# Strand, helix and loop: a nanobody interface on a DUF2922 protein

The site on this DUF2922 family protein from Bacillota posed a problem of mixed chemistry. Hydrophobic side chains from strands and a helix lay beside polar backbone groups and charged residues. A binder had to cover the nonpolar surface without leaving buried polar groups short of partners.

Target sequence: MKVLELKFDTEIGKIVTISISDPKPNLTPDQIKTAMTAIIDSDVFHKEGYKFTAINQARIVARDVTEFDLMS

Starting nanobody (VHH): QVQLVETGGGLVQPGGSLRLSCTASGFNFSVYTMNWVRQAPGKGLEWLSGIWGLLDTTYYADSVKGRFTISRDNAKNTLYLQMNSLQPDDTAVYFCAKHRDIYLPLRGSLDGLGYWGQGTQVTVSS

Here is the predicted structure of the unmutated complex.
Amino acid sequence: MKVLELKFDTEIGKIVTISISDPKPNLTPDQIKTAMTAIIDSDVFHKEGYKFTAINQARIVARDVTEFDLMS
Amino acid sequence: QVQLVETGGGLVQPGGSLRLSCTASGFNFSVYTMNWVRQAPGKGLEWLSGIWGLLDTTYYADSVKGRFTISRDNAKNTLYLQMNSLQPDDTAVYFCAKHRDIYLPLRGSLDGLGYWGQGTQVTVSS
């Protein structure tokens, strides 16, 4: 399972992450930048007093799990 | 004021297809996640599908994956659900729903769905 993390700077210096499960394959940096810019420009996130001010980071996080059989 | 209006329901035979529409107003349609939910007779609400248009991200419940396709037209502020291979147990009232926040929809979750349409009846019967 993969998660796309979109990280934003805020007015108060806190970094906020929006997470997207199972993102489409082959997303380009330009597509991600365009989406993050649209989120910032929408100004809909300021409800809690945190206006997003800039793109901080975007990354895909994947977790692989290997379970060992430890039955006695 | 957020308004969601579903259309396109009706009677269809098993194996048939139907396309539902949901016209939205009163919010920035392009940045919010939109969802389809259904309620079969005598049952609770079942989340079916969600879409976030900024990165063409779609999600489906296992019960409809491969048969239903969610899409949206931002120019018309309209959400669609294409339903193929319909069976009698797909009979339900189908609702269009908007999350209160612009975050992506939670997979398989009704949590945070704060705005609903009136619903449209889909009946699959011979």

All structures and outcomes were computed rather than measured, with effects on binding judged from the modelled interfaces. A script chose the substitutions and applied them to the template, meaning the best design so far. Numbering is sequential along each chain and follows no antibody scheme.

## CDR2 and the target helix

Design 1 combined p.Leu55Tyr in CDR2 with p.Tyr103Trp in CDR3. Leu55 had rested against target Leu27, Gln31 and Ala35, where a loop enters the helix, and Tyr103 against target Ile18. The pair ranked worse than the starting template. No reliable binding arrangement emerged, so crowding by the larger side chains was only a possible explanation.

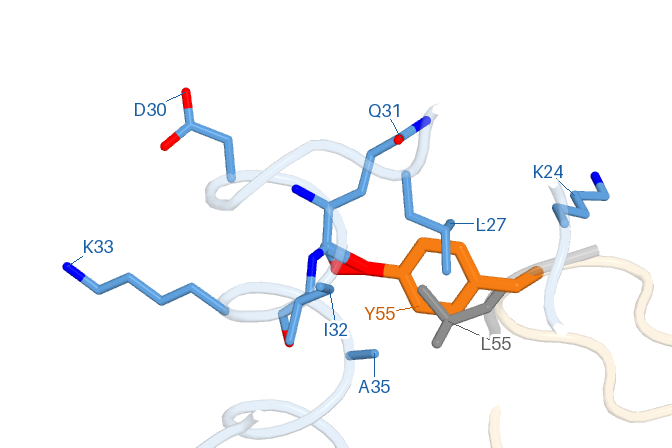
The p.Leu55Tyr site near target Leu27, Gln31 and Ala35, with the old side chain gray, the new one orange and target residues blue. Each close-up shows one of several predicted models, with close polar atoms joined by dashes; the description keeps to bonds found in a majority of the models.

Design 2 altered the same positions through p.Leu55Trp and p.Tyr103Val, and added p.Tyr32Phe at a CDR1 residue that had grazed target Val44. It was a poorer predicted binder, and its placement was uncertain. An indole may have been too bulky for the leucine's space, although the other substitutions also removed a ring and hydroxyl groups.

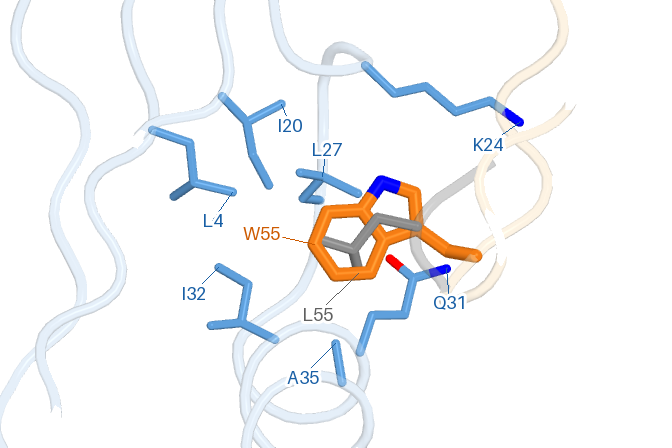
The p.Leu55Trp substitution beside target Leu27, Gln31, Ile32 and Ala35.

## The Ser21 backbone and the flanking loops

In design 3, p.Val31Gln, p.Tyr59Gln and p.Ile102Met came together. Val31 had brushed target Ser42, Tyr59 had hydrogen-bonded to the backbone of target Ser21 while lying against that residue, and Ile102 had met target Val44. The design came out behind in the prediction and gave no dependable contacts. Glutamine can form hydrogen bonds, but may have lacked tyrosine's reach and rigidity.

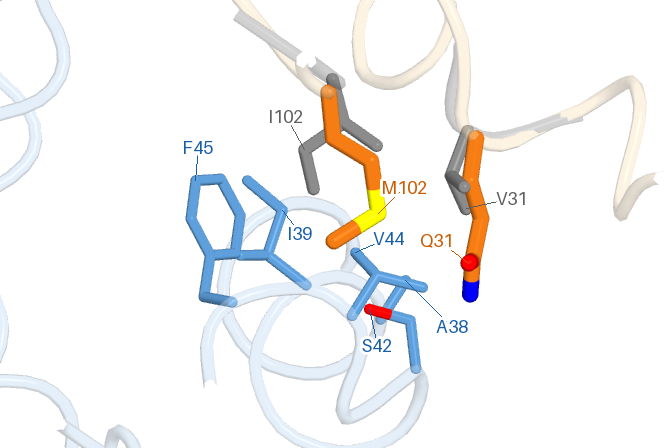
The p.Ile102Met and p.Val31Gln substitutions laid onto the template's pose, near target Ser42, Val44 and Phe45.

Design 4 paired p.Asp56Asn, which neutralized a CDR2 residue touching target Lys24, with p.Ile102Lys at the contact with target Val44. The combination was expected to reduce affinity. Its geometry remained unresolved, but removing an acid near a lysine and putting a charge against a valine were both plausible costs.

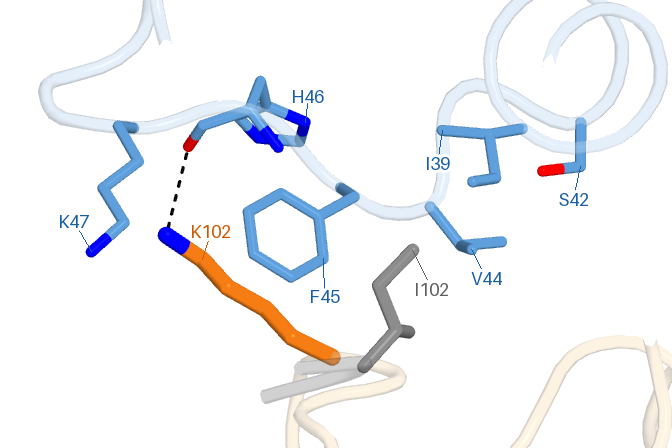
The p.Ile102Lys substitution near target Val44, Phe45, His46 and Lys47.

Design 5 carried p.Tyr59Phe and p.Ile102Pro, changing the residues that met target Ser21 and Val44, respectively. It was predicted to bind worse and could not be placed with confidence. Phenylalanine lacks the hydroxyl needed for the bond to Ser21, and proline restricts the backbone, so either could have been responsible.

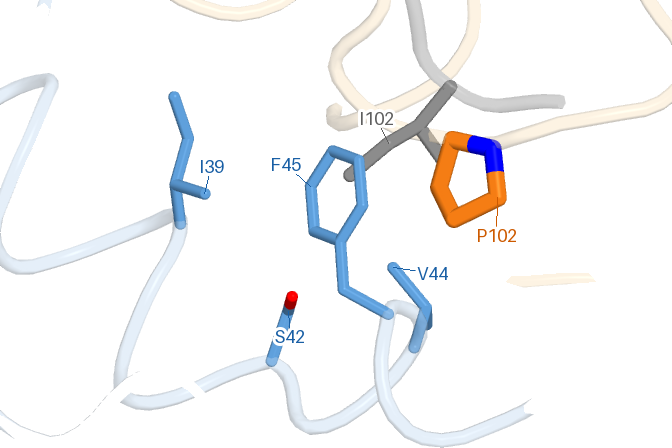
The p.Ile102Pro substitution superimposed on the template's pose, beside target Ile39, Val44 and Phe45.

## CDR2 between helix and strand

Design 6 introduced p.Leu55Phe, p.Tyr59Leu and p.Leu104Phe. The original residues had contacted the target's helix, Ser21 and Ile20, in that order. This design ranked worse, without a trustworthy model of the complex. Tyrosine, tryptophan and phenylalanine at binder position 55 had now all accompanied losses, suggesting limited room, though none was tested alone.

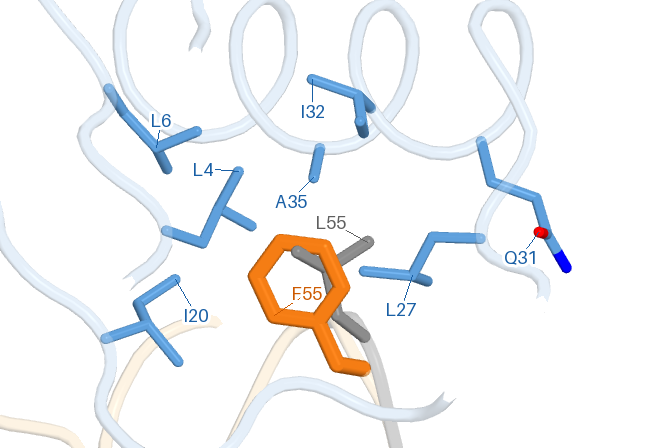
The p.Leu55Phe substitution among target Leu27, Gln31, Ile32 and Ala35.

Design 7 made p.Asp56Gln beside target Lys24 and p.Tyr59Leu beside target Ser21. The result was a poorer predicted binder whose contacts could not be assigned. Losing both the carboxylate and the phenolic hydroxyl may have deprived CDR2 of polar groups that helped orient it. The starting sequence remained the template.

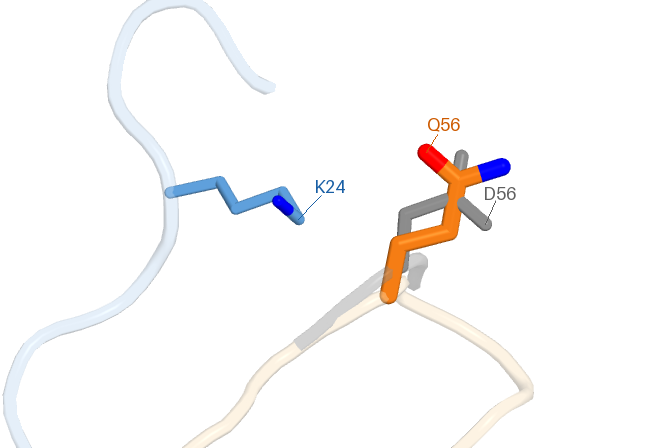
The p.Asp56Gln substitution next to target Lys24.

## CDR3 and the target strand

Design 8 brought p.Asn28Thr into CDR1, and p.Pro105Ile and p.Leu106Ser into CDR3. None of the replaced residues had held a consistent contact with the target. The design was predicted to bind far better and became the template, carrying all three substitutions forward.

Ile105 formed backbone-to-backbone hydrogen bonds with target Ser19 and Ser21 and lay against Ile20. Binder Tyr103 also paired with the Ser19 backbone, and binder Leu104 settled against that serine. Ser106 only skimmed target Ser21, while Thr28 and Val31 of CDR1 gained packing against target Val44. Tyr103 gave up target Ile18, and binder Arg107 lost its salt bridge to target Asp22.

Proline has no backbone NH to donate, so replacing it probably let CDR3 pair with the target like an added β-strand. The credit nevertheless belonged to the substitutions as a set.

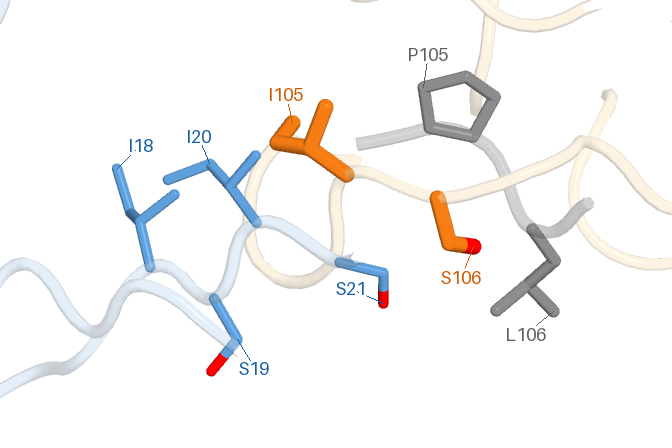
The p.Pro105Ile and p.Leu106Ser substitutions along target Ile18 to Ser21, with the old binder laid onto the new pose.

Design 9 applied p.Ser30Asp, p.Ile102Phe and p.Ile105Asp. In this template Ser30 had no lasting partner, Ile102 touched target Ile18, and Ile105 paired with the strand. The design came out far behind in the prediction, and the nanobody shifted. Phe102 reached target Ile18, Ile39 and Val44, but Asp105 made a hydrogen bond to target Ser21 in place of the backbone pairing and Ile20 packing. Binder Thr28, Asp56 and Tyr103 also lost contacts. New packing elsewhere apparently could not compensate.

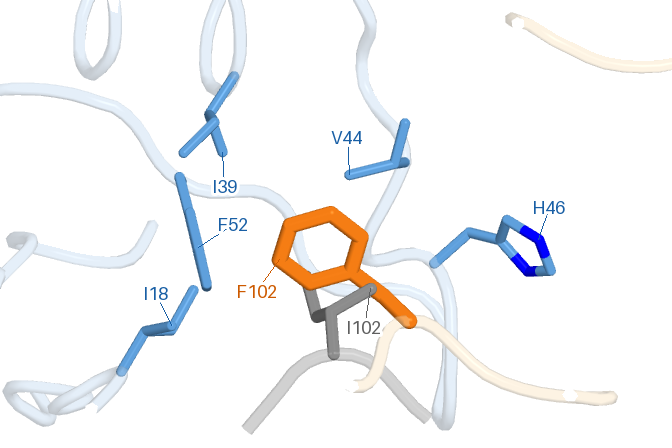
The p.Ile102Phe substitution among target Ile18, Ile39, Val44 and Phe52.

Design 10 combined p.Tyr32Arg, p.Asp56Tyr and p.Ile105Asp, at residues that had engaged target Val44, Lys24 and the strand, respectively. These were expected to reduce affinity greatly. No credible complex was obtained, but charged groups facing the target's nonpolar Val44 and Ile20 may have been costly to strip of water.

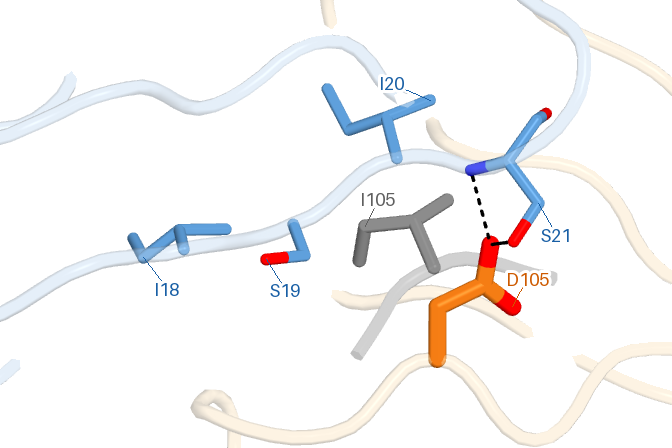
The p.Ile105Asp substitution opposite target Ser19, Ile20 and Ser21.

Design 11 changed both strand-pairing residues, through p.Tyr103Pro and p.Ile105Glu. Tyr103 had also touched target Val16 and His46, and Ile105 had covered target Ile20. It ranked far worse. The binder moved, leaving Pro103 against target Val44 and Phe45 and Glu105 without a stable partner. Neither retained the backbone bonds, plausibly because proline lacked the donor and glutamate suited the hydrophobic surface poorly.

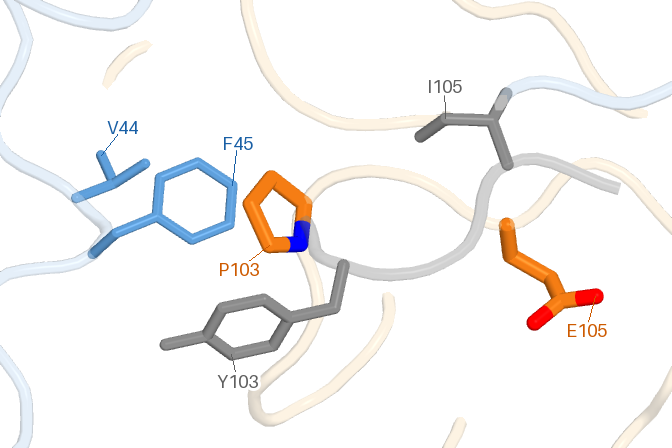
The p.Tyr103Pro and p.Ile105Glu substitutions with target Val44 and Phe45, the old binder overlaid on the new pose.

Design 12 comprised p.Val31Ala, p.Tyr59Gln and p.Ile102Tyr. The old side chains had met target Val44, the Ser21 backbone and Ile18, respectively. It was a much poorer predicted binder, with no well-defined orientation. Reduced packing by alanine, glutamine's shorter reach or a bulky polar ring near Ile18 could each have contributed.

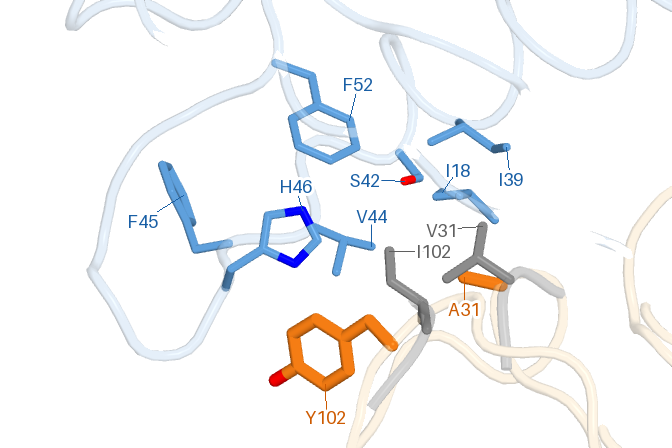
The p.Ile102Tyr and p.Val31Ala substitutions placed on the template's pose, near target Ile18, Ile39 and Val44.

Design 13 joined p.Arg100Lys, at a CDR3 position without persistent target contact, to p.Tyr103Ser and p.Ile105Phe at the strand-pairing positions. The prediction put it far behind the template. Phe105 still covered target Ile20, but Ser103 merely grazed target Thr17, Ile18 and Phe45, and both lost their backbone bonds. The salt bridge from binder Arg107 to target Asp22 returned without rescuing the design. Both new residues had a backbone NH, so pairing seemed also to need side chains that held the loop in register.

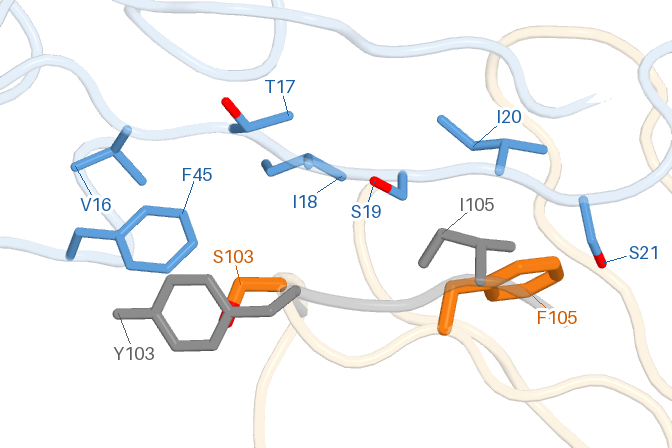
The p.Tyr103Ser and p.Ile105Phe substitutions beside target Val16 to Ser21 and Phe45.

In design 14, p.Ile102Gly and p.Ile105Asn replaced the isoleucines lying on target Ile18 and Ile20. It was predicted to bind far worse, and its position on the target was unclear. The likely costs were lost hydrophobic surface and a looser loop, since β-branched isoleucine favors an extended backbone more than glycine or asparagine does.

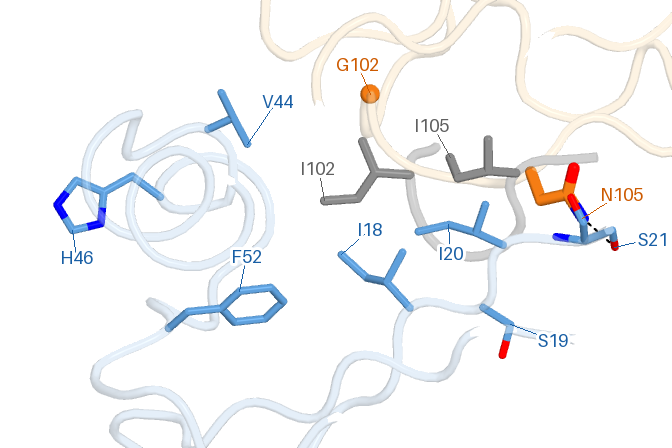
The p.Ile105Asn and p.Ile102Gly substitutions near target Ile18 to Ser21 and Val44.

## Around Ser19 and the CDR2 contacts

Design 15 made p.Thr57Met, where threonine had lightly touched target Ile20, and p.Leu104Thr, where leucine had leaned on target Ser19. It ranked worse. Met57 reached target Ile20, Pro23 and Lys24, and binder Tyr103 gained target Phe45, but Thr104 scarcely met Ser19. Binder Val31 and Asp56 lost their packing against target Val44 and Lys24. Methionine may have competed with Asp56 for the lysine, though its effect could not be separated from that of Thr104.

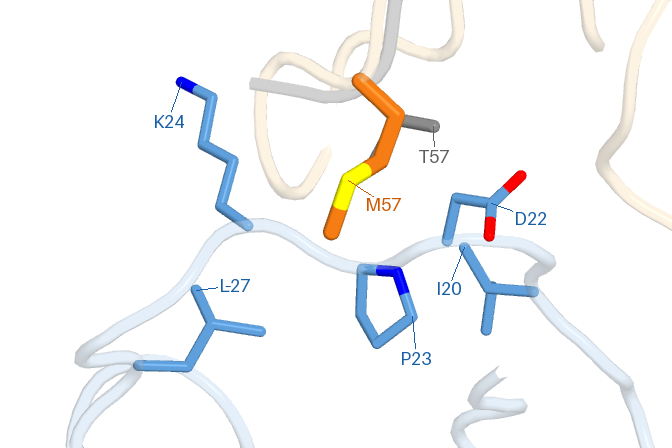
The p.Thr57Met substitution near target Ile20, Pro23 and Lys24.

Design 16 coupled p.Leu55Tyr, at the contact with target Leu27, Gln31 and Ala35, to p.Tyr59His, at the bond to target Ser21. Together they were expected to reduce affinity sharply. The modelled complex was too uncertain to interpret, but the result fitted the earlier suggestions of limited room by the helix and a need for tyrosine's reach to the strand.

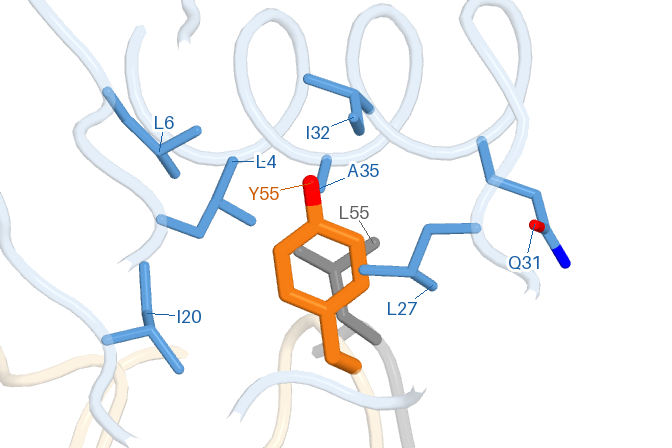
The p.Leu55Tyr substitution overlaid on the template's pose, among target Leu27, Gln31 and Ala35.

Design 17 introduced p.Leu104Arg and p.Gly112Asp in CDR3. Leu104 had rested on target Ser19, whereas Gly112 had no regular target contact. The design was a far better predicted binder, and both substitutions were kept.

Arg104 only brushed Ser19, and Asp112 found no consistent partner on the target. The gains appeared in CDR1, where Thr28 left target Val44 to pack against target Glu48 and hydrogen-bond with it, partly through backbone. Binder Trp52 and Leu54 lost contact with target Ile39 and Ala35, respectively. The substituted residues' own contacts did not explain the improvement, though an indirect change in loop shape or electrostatics was possible.

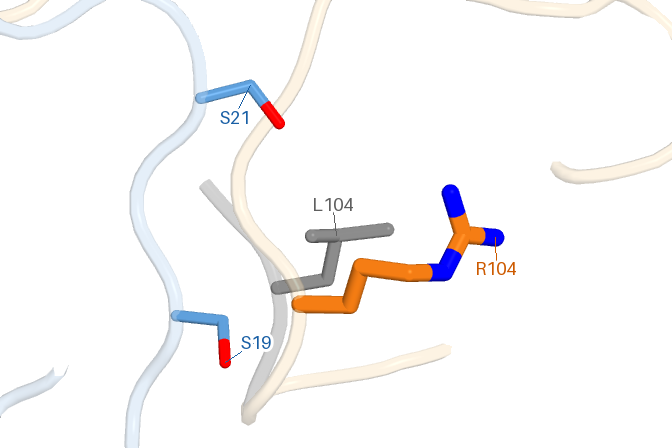
The p.Leu104Arg substitution beside target Ser19 and Ser21.

## The interface as a whole

Design 17 was the best overall and ranked far better than the start, with a confidently predicted interface. It carried p.Asn28Thr, p.Leu104Arg, p.Pro105Ile, p.Leu106Ser and p.Gly112Asp.

Final sequence: QVQLVETGGGLVQPGGSLRLSCTASGFTFSVYTMNWVRQAPGKGLEWLSGIWGLLDTTYYADSVKGRFTISRDNAKNTLYLQMNSLQPDDTAVYFCAKHRDIYRISRGSLDDLGYWGQGTQVTVSS

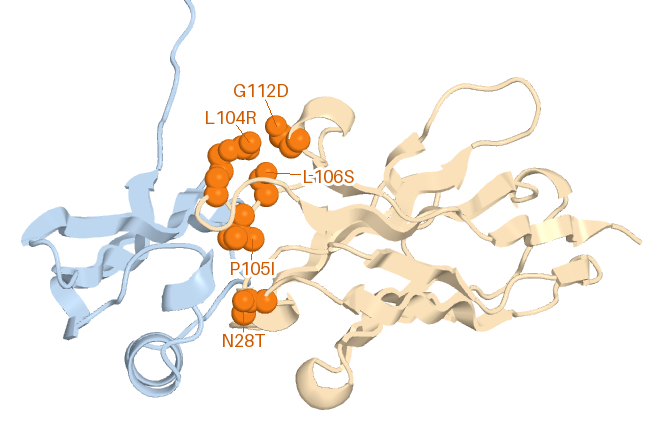
The whole final complex, with the target pale blue, the binder pale orange and side chains that differ from the start as orange spheres.

Every design changed several residues, so preferences at single positions remained inferences. Above all, the predictions favored a CDR3 backbone paired with target Ser19 and Ser21. This went with a β-branched, hydrophobic Ile105 over target Ile20, and an aromatic Tyr103 that lay against target Val16, Phe45 and Phe52 and bonded to the Tyr50 backbone. Beside them, aliphatic Ile102 met target Phe45 and Glu48.

In CDR2, the predictions favored aliphatic Leu55 against target Leu27 and Ala35, acidic Asp56 in a salt bridge with target Lys24, and Tyr59 reaching the target's Ser21 backbone. Binder Trp52 and Leu54 covered target Ile18, Ile20 and Ile39 but were never varied. In CDR1, hydroxyl-bearing Thr28 and Tyr32 hydrogen-bonded to target Glu48, while nonpolar Val31 covered target Val44 and Phe45.

The predictions disfavored designs with aromatics at binder position 55, charged, polar or aromatic replacements for Ile105, proline in the pairing segment, or loss of Asp56, Tyr59, Ile102 or Tyr103. They accommodated new charge at binder positions 104 and 112, which made little or no target contact, and preferred intact strand pairing to extra packing or a salt bridge with target Asp22.